Recognition of an ArsR-type domain by a helical minibinder

A largely helical protein surface poses a mixed chemical problem. Its exposed aliphatic side chains can shed water against a partner, but the polar groups among them need compensation if they are buried too. The target here, an HTH arsR-type domain-containing protein from Actinomycetes, presented such a surface to a 71-residue minibinder. Every structure and binding outcome described below came from computational prediction, not from experiment.

Target sequence: MAAAFKALSDPVRVRLLSLIASHPGGEAYVNTLSSAFDLTGPTISHHLRVLRNAGLIDCERRGTWVFYWVIPSALERLSAVLNVPAKTVP

Starting binder: SLEELLEKARKILKEVEKRFRELFPEKGKSEELAERAFERFKPIVVILALSGQLGSVEDIFDEFVKNFLKQ

The predicted pose of the binder on its target:
């Protein structure tokens, strides 16, 4: 969990994760992601690698295309942090 | 504190949930689709709250919805 929050301290990577998550088919390819940023392809690929190494996304090569998706268990763990009641802590 | 940040996240999530529920019917989309969109966006709000990036919530919400509704 700590590695995930460190990876997501960068606003570019939060936006990138959000873009991938917004594809309800579960897959986004690098050209679609690159077009959303004013950044180079290698720069976007670096951010994607950081997110993958943090356990937040995974990818698959299909021919010349690389597709990315958010790992469902990662989303579940992040949301589960909300289950700790703030007002009931003695 | 973590507790304060989580409380901010919960308040924002109530507002975001209402926005999905209002927006999706306005766009001719089902309530079920709005619920799926909210559940996908919920962890993003948690991240923004815990990383001190809540100022970005509106822009990220707008972009998320735009992409989600392309399908």
């Amino acid at each position: 969990m700590a590695a995930a929050f460190k990876a997501l301290s960068d606003p570019v990577r939060v936006r990138l994760l959000s873009l991938i998550a917004s594809h309800p088919g579960g897959e986004a390819y690098v050209n679609t992601l690159s077009s959303a940023f004013d950044l180079t392809g290698p720069t976007i690929s670096h951010h994607l690698r950081v997110l993958r190494n943090a356990g937040l996304i995974d990818c698959e090569r299909r021919g010349t295309w690389v597709f990315y998706w958010v790992i469902p268990s990662a989303l579940e763990r992040l949301s589960a942090v909300l289950n700790v009641p703030a007002k009931t802590v003695p | 504190s973590l507790e304060e940040l989580l409380e901010k996240a919960r308040k924002i999530l109530k507002e975001v949930e209402k926005r999905f529920r209002e927006l999706f019917p306005e766009k001719g989309k089902s309530e079920e689709l709005a619920e799926r969109a909210f559940e996908r966006f919920k962890p993003i709000v948690v991240i923004l709250a815990l990383s001190g990036q809540l100022g970005s919530v509106e822009d990220i919400f707008d972009e998320f919805v735009k992409n989600f509704l392309k399908q």

In the starting model, the binder's first helix laid Leu6, Arg10 and Leu13 against the target's Val81 and Leu82. Its second helix brought Pro43, Ile44 and Ile47 onto a nonpolar patch that included the target's Leu8, Val14, Leu17, Leu75 and Leu78. The third helix ran past the target's Arg15 and Ser22. Each step mutated the baseline, meaning the best design up to that point. Below, residues belong to the binder unless assigned to the target.

In the first step, E39R/V46A was set against the baseline, and the predicted advantage went to the baseline. Both positions lay in the second helix. Arg39 only grazed the target's Ser79, where glutamate had made no steady contact, and Ala46 still packed on the target's Leu82 as valine had. Neighbouring residues even gained contacts, so the interface offered no clear explanation.

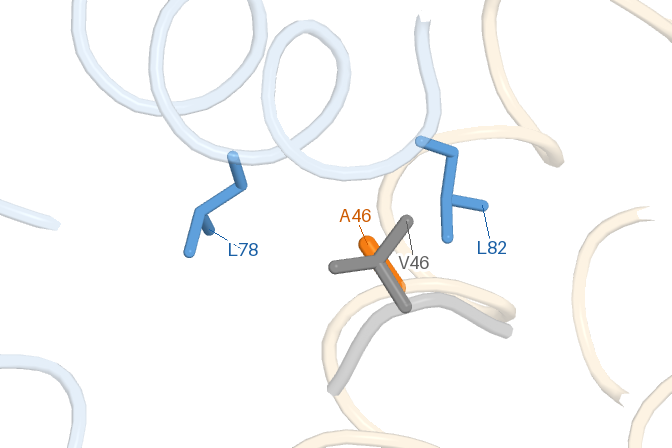
V46A beside the target's Leu78 and Leu82, with the old side chain in gray, the new one in orange and target residues in blue. Dashes in these pictures mark polar contacts in a single prediction; the text counts only contacts that most of the models share.

The R40A/V46A/I60L/N67I variant was modelled as a weaker binder. In the third helix, Leu60 reached the target's Arg15, and Ile67 its Ser22 and His23. However, Ala40 could not replace the hydrogen bond from Arg40 to the backbone of the target's Ala21, and Pro43 lost touch with the target's Leu78. The missing hydrogen bond was a plausible cost, though it was not tested alone.

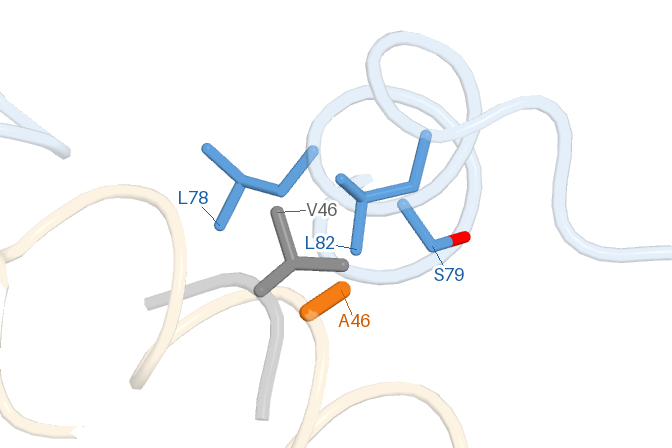
V46A with the target's Leu78, Ser79 and Leu82.

L13A/R40K/E63G/F64E made for a far worse binder in the prediction, with no reliable placement on the target. Glycine removed the salt bridge between Glu63 and the target's Arg15, and generally destabilizes helices. Alanine shortened a side chain that had covered the target's Leu82, while glutamate put charge where Phe64 had rested on the target's Ala21 and Ser22. Any of these could have contributed.

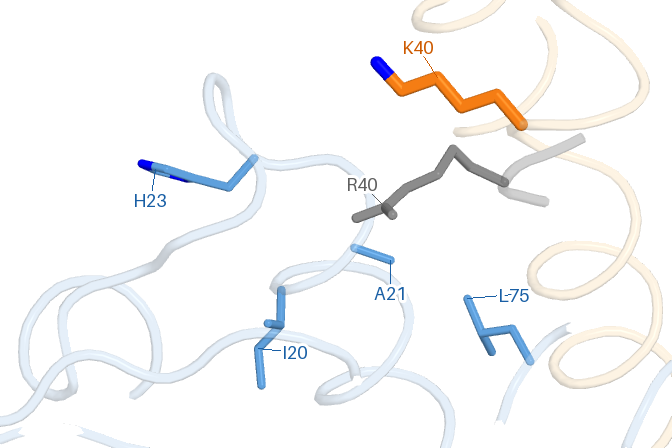
R40K near the target's Ile20, Ala21, His23 and Leu75.

Swapping in L13W/N67L/F68Y/Q71Y was expected to leave a much weaker binder, and no dependable complex emerged. Tryptophan may have been too bulky where Leu13 met the target's Leu82. The other mutations remodelled the binder's C-terminal end, where Phe68 had contacted the target's Ser22 and Pro24, and their effects could not be separated.

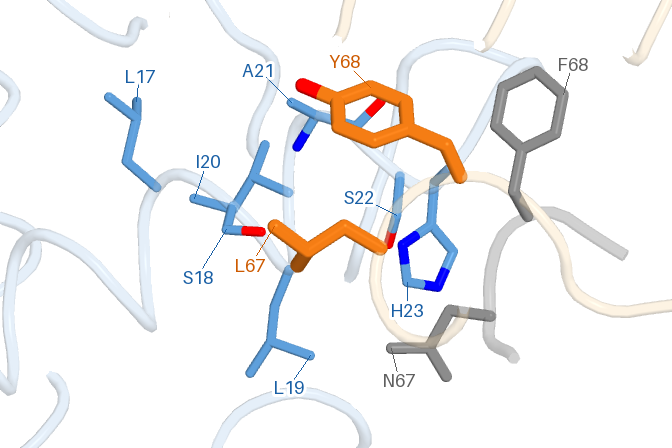
N67L and F68Y, overlaid on the baseline pose, along the target's Leu17 to His23.

The binder with E3D/L6W/R10P/F41E was a far weaker predicted candidate than the baseline, its position left uncertain. Arg10 had donated a hydrogen bond to the backbone of the target's Leu82. Proline could not do so and would probably disturb the first helix. The variant also enlarged Leu6, which lay on the target's Val81, and put a charge in place of Phe41.

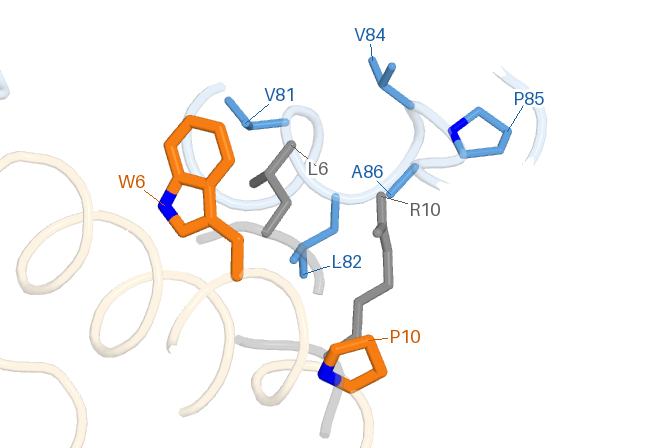
L6W and R10P, overlaid on the baseline pose, near the target's Val81, Leu82 and Val84 to Ala86.

The complex with E39R/I60L was predicted to bind more tightly than the baseline. Ile60 had only brushed the target's Ser18, whereas leucine, branching farther from the backbone, packed on its Arg15. An arginine's aliphatic stem can serve as a nonpolar surface. Asn67 also gained a hydrogen bond to the target's Ser22, while Arg39 made no steady contact. Both mutations had appeared in weaker variants, so their value seemingly depended on their company. This pair was carried forward as the new baseline.

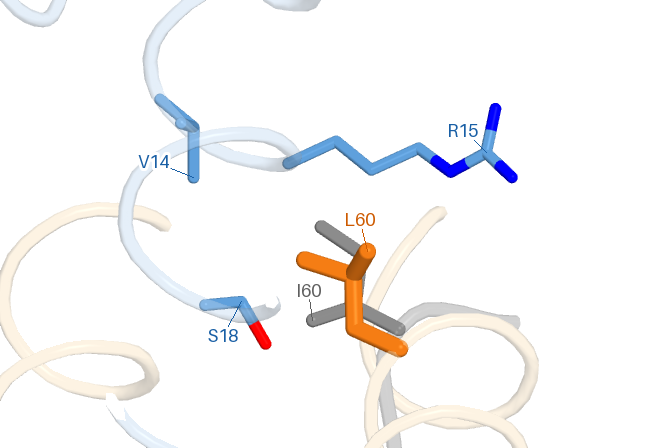
I60L with the target's Val14, Arg15 and Ser18.

Between R10W/R36A/L48M/F64M and that baseline, the computed advantage lay heavily with the baseline, and the variant found no convincing pose. Tryptophan replaced the flexible arginine that reached the backbone of the target's Leu82. The methionines altered packing on the target's Val14 and on its Ala21 and Ser22, while Arg36 had held no steady contact. Losing Arg10 was one candidate cause among several.

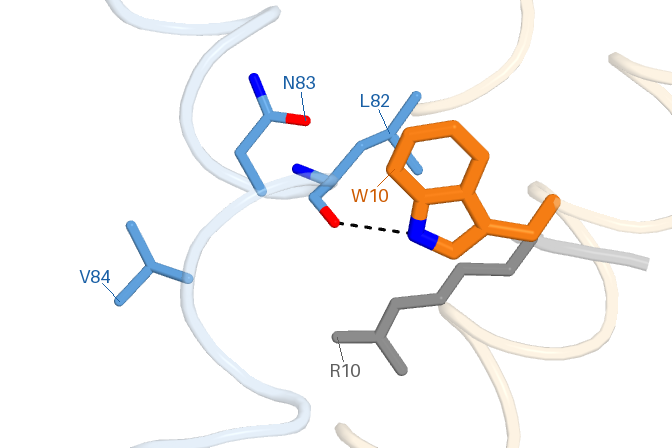
R10W beside the target's Leu82, Asn83 and Val84.

The L13F/I44A/S51N/F64W variant appeared far weaker in modelling and could not be placed with confidence. Ile44, in the middle of the interface, had packed on the target's Leu17 and Ser18, and alanine probably left a gap there. Larger side chains at positions 13, 51 and 64 may also have crowded the surrounding contacts.

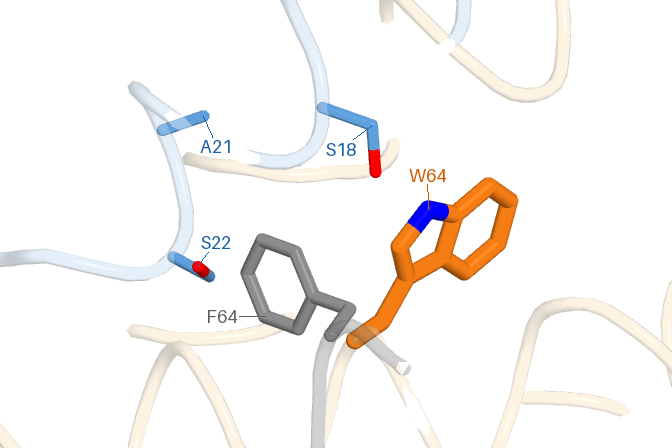
F64W, overlaid on the baseline pose, near the target's Ser18, Ala21 and Ser22.

K42H/P43V/I44M/E63W gave a much worse predicted binder, without a well-defined complex. Three consecutive residues of the second helix changed together, having covered the target's Leu17, Ser18, Leu75, Leu78, Ser79 and Leu82. Valine and methionine preserved nonpolar character but not shape. Tryptophan also removed the negative charge opposite the target's Arg15, so either region could have been responsible.

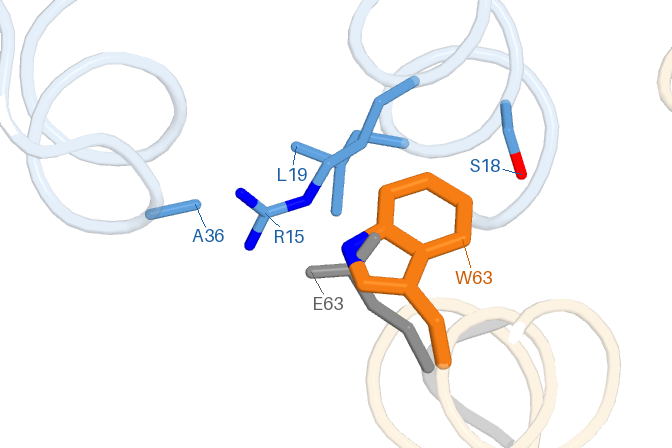
E63W, overlaid on the baseline pose, with the target's Arg15, Ser18, Leu19 and Ala36.

Introducing F20I/L23I/S51T/F64H was predicted to strengthen binding. Ser51, in the second helix, had scarcely reached the target's Leu8, whereas threonine, with its extra methyl group, packed on the target's Ser9. His64 kept a ring against the target's Ser22, perhaps a better polar match, although contact with its Ala21 lapsed. Glu63 lost its packing on the target's Arg15 but retained the salt bridge. Positions 20 and 23 made no steady target contact and could have acted through the fold. No single mutation could be credited, and all four entered the baseline.

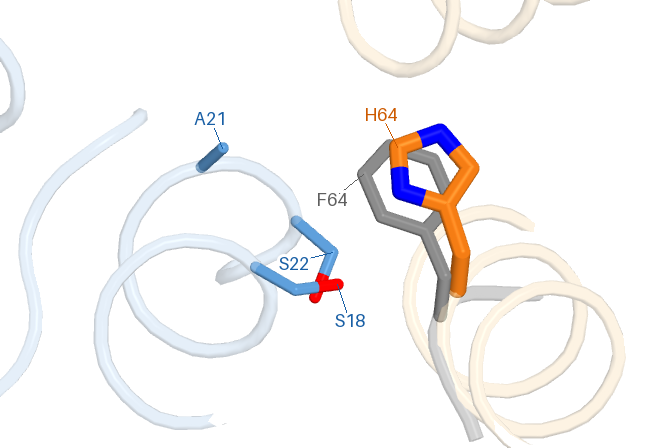
F64H with the target's Ser18, Ala21 and Ser22.

The P25A/V46A/F68M/K70A variant was computed to be a comparable binder, and the baseline was kept. Ala46 still met the target's Leu82, and Met68 took over the packing of phenylalanine on its Ser22. Positions 25 and 70 stayed off the interface. Arg10 and Arg40 gained hydrogen bonds to the target's backbone, perhaps offsetting the lost contact between Pro43 and the target's Leu78.

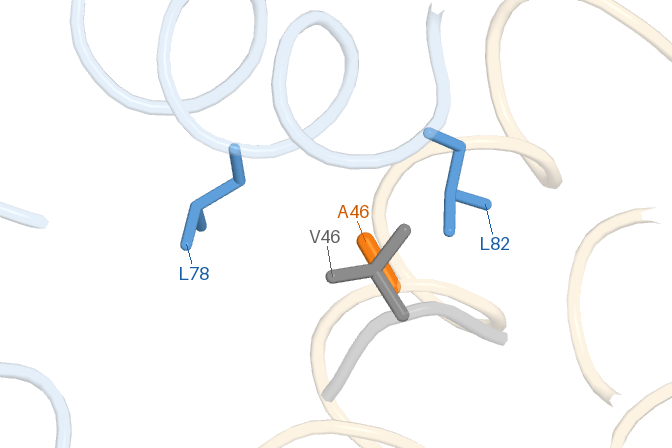
V46A against the target's Leu78 and Leu82.

With L50Y/E63N, the complex was predicted to be far less tight, and its geometry was unresolved. Neutral asparagine could not sustain the salt bridge to the target's Arg15. Tyrosine brought bulk and a hydroxyl to where Leu50 had packed on the target's Phe5. Another replacement of Glu63 had thus accompanied a large decline, which suggested that its charge mattered, although Tyr50 could have shared the blame.

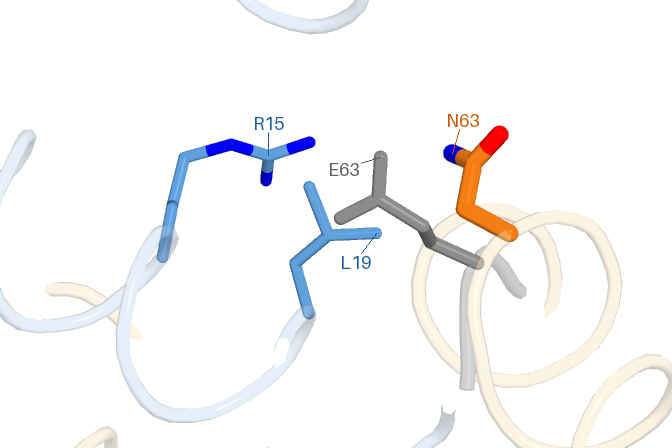
E63N facing the target's Arg15 and Leu19.

V46A/N67I against the baseline was a predicted tie, and neither mutation was adopted. Ile67 exchanged the asparagine's hydrogen bond to the target's Ser22 for packing that extended to its His23, while Ala46 stayed on the target's Leu82. Arg10 and Arg36 gained contacts as Pro43 and Thr51 lost some. Since both mutations were tolerated here, R40A became the likelier culprit in the second step, though the baseline had since changed.

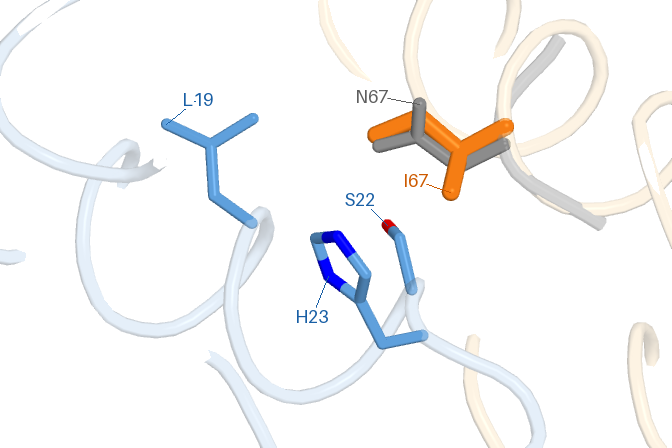
N67I with the target's Leu19, Ser22 and His23.

The E3Y/Q53Y variant was modelled as a much weaker binder with no trustworthy pose. Gln53, early in the third helix, had hydrogen-bonded to the backbone of the target's Leu8 and packed on its Pro11. A rigid aromatic ring was unlikely to reproduce that geometry. The accompanying change at Glu3, which lay on the target's Ala86, left the attribution uncertain.

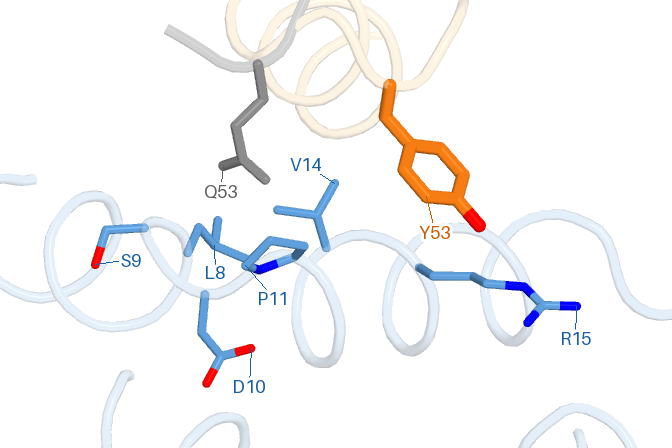
Q53Y, overlaid on the baseline pose, near the target's Leu8 to Pro11, Val14 and Arg15.

K42A/F68H made for a far poorer predicted binder. Lys42 had lain across the target's Ser79 and Leu82, and Phe68 on its Ser22, but neither replacement held a steady contact. The binder shifted, and Ile47 lost the target's Val14. Lysine's long stem and a nonpolar side chain at position 68 may have steadied opposite edges of the interface.

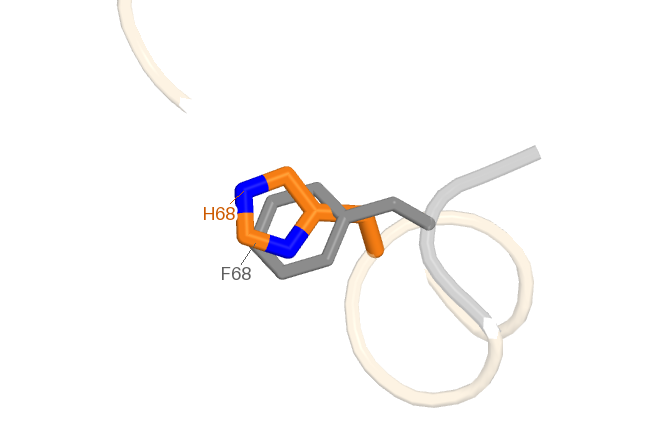
F68H, with the baseline binder overlaid on the variant's pose and no target residue near enough to draw.

Substituting K42L/P43Q/L60Q/Q71L was expected to weaken binding greatly, and the model gave no secure arrangement. Polar amides replaced Pro43, which had packed on the target's Leu75 and Leu78, and Leu60, which had packed on its Arg15. Conversely, leucine removed the terminal Gln71 side chain, a residue that had hydrogen-bonded to the backbone of the target's Ser22. Mismatched polarity was a reasonable, if unproven, explanation.

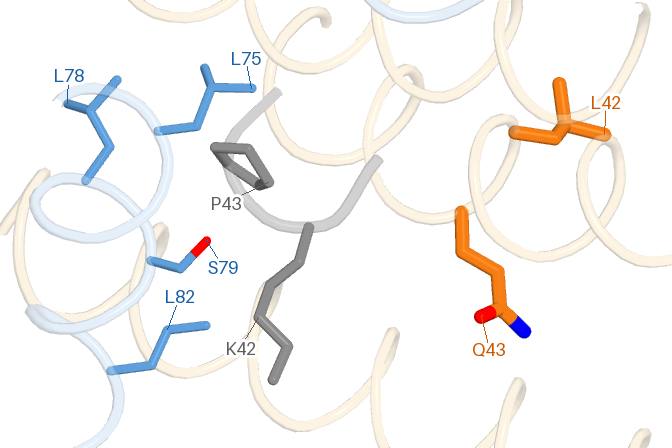
P43Q and K42L, overlaid on the baseline pose, with the target's Leu75, Leu78, Ser79 and Leu82.

The binder with E3P/R10E was a much weaker computed candidate, lacking a credible pose. Glutamate offered an acceptor where Arg10 had donated a hydrogen bond to the target's Leu82, near a helix end whose exposed carbonyls would favor positive charge. That reading fitted the proline and tryptophan variants too, although Pro3 may have contributed by disturbing the contact with the target's Ala86.

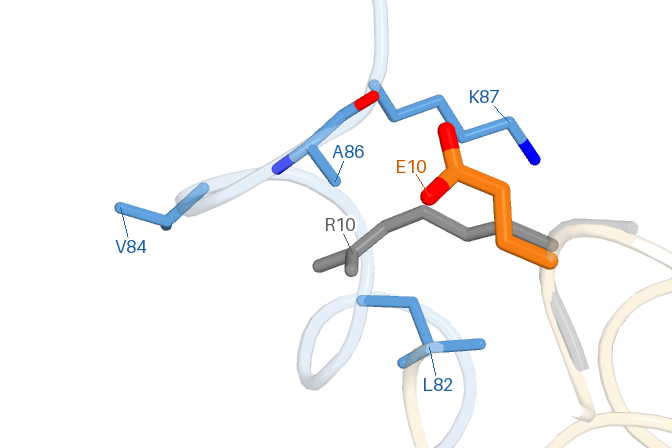
R10E near the target's Leu82, Val84, Ala86 and Lys87.

The complex with E3D/P43S/L48K/L60F was predicted to be far looser than the baseline, with the binder's location in doubt. Serine offered less nonpolar surface than proline to the target's Leu75 and Leu78, and lysine put a charge near its Val14. Phenylalanine enlarged the side chain against the target's Arg15. These possible costs could not be disentangled.

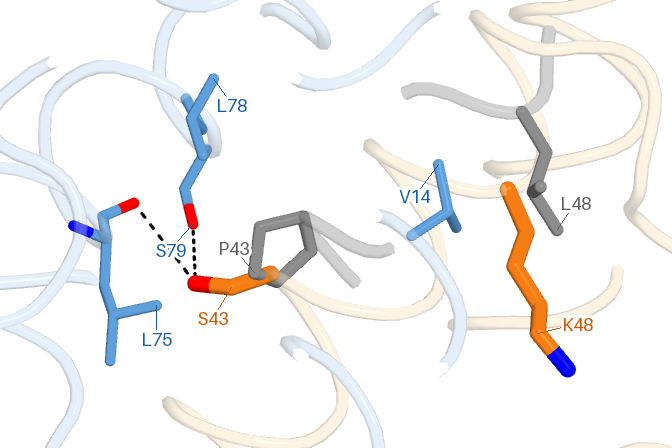
P43S and L48K with the target's Val14, Leu75, Leu78 and Ser79.

The best design overall carried F20I/L23I/E39R/S51T/I60L/F64H. It was predicted to bind better than the starting design, through a confidently modelled interface.

Final binder: SLEELLEKARKILKEVEKRIREIFPEKGKSEELAERAFRRFKPIVVILALTGQLGSVEDLFDEHVKNFLKQ

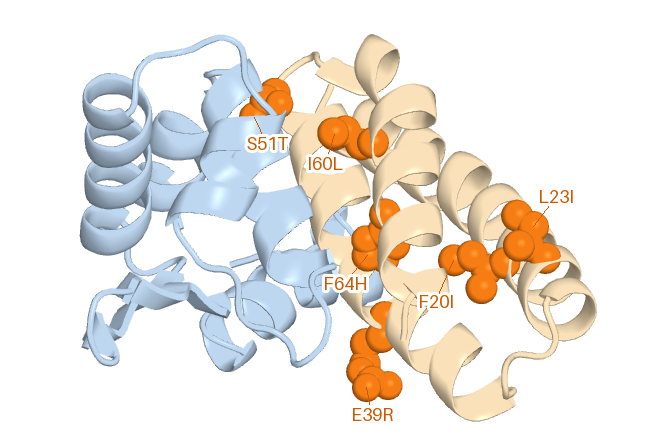
The final complex, with the target in pale blue, the binder in pale orange and side chains that differ from the start as orange spheres.

For this target, the predictions favored a closely fitted nonpolar centre. Pro43, Ile44, Ile47 and Leu50 covered the target's Phe5, Leu8, Val14, Leu17, Leu75 and Leu78, while Leu6, Leu13 and the stem of Lys42 covered its Val81 and Leu82. Around that centre they favored hydrogen-bond donors at Arg10, Arg40 and Gln53, directed at the target's backbone, and an acid at position 63, with Leu60 nearby, facing its Arg15. Thr51 and His64 belonged to an improved combination. There was latitude for alanine at position 46, isoleucine at 67 and methionine at 68.

The predictions argued against large aromatics at positions 6, 13, 50 and 53, polar groups in the central patch, proline in mid-helix at position 10, and removal of the backbone hydrogen bonds or the salt bridge. Because mutations always came in groups, these preferences were inferences from recurring patterns.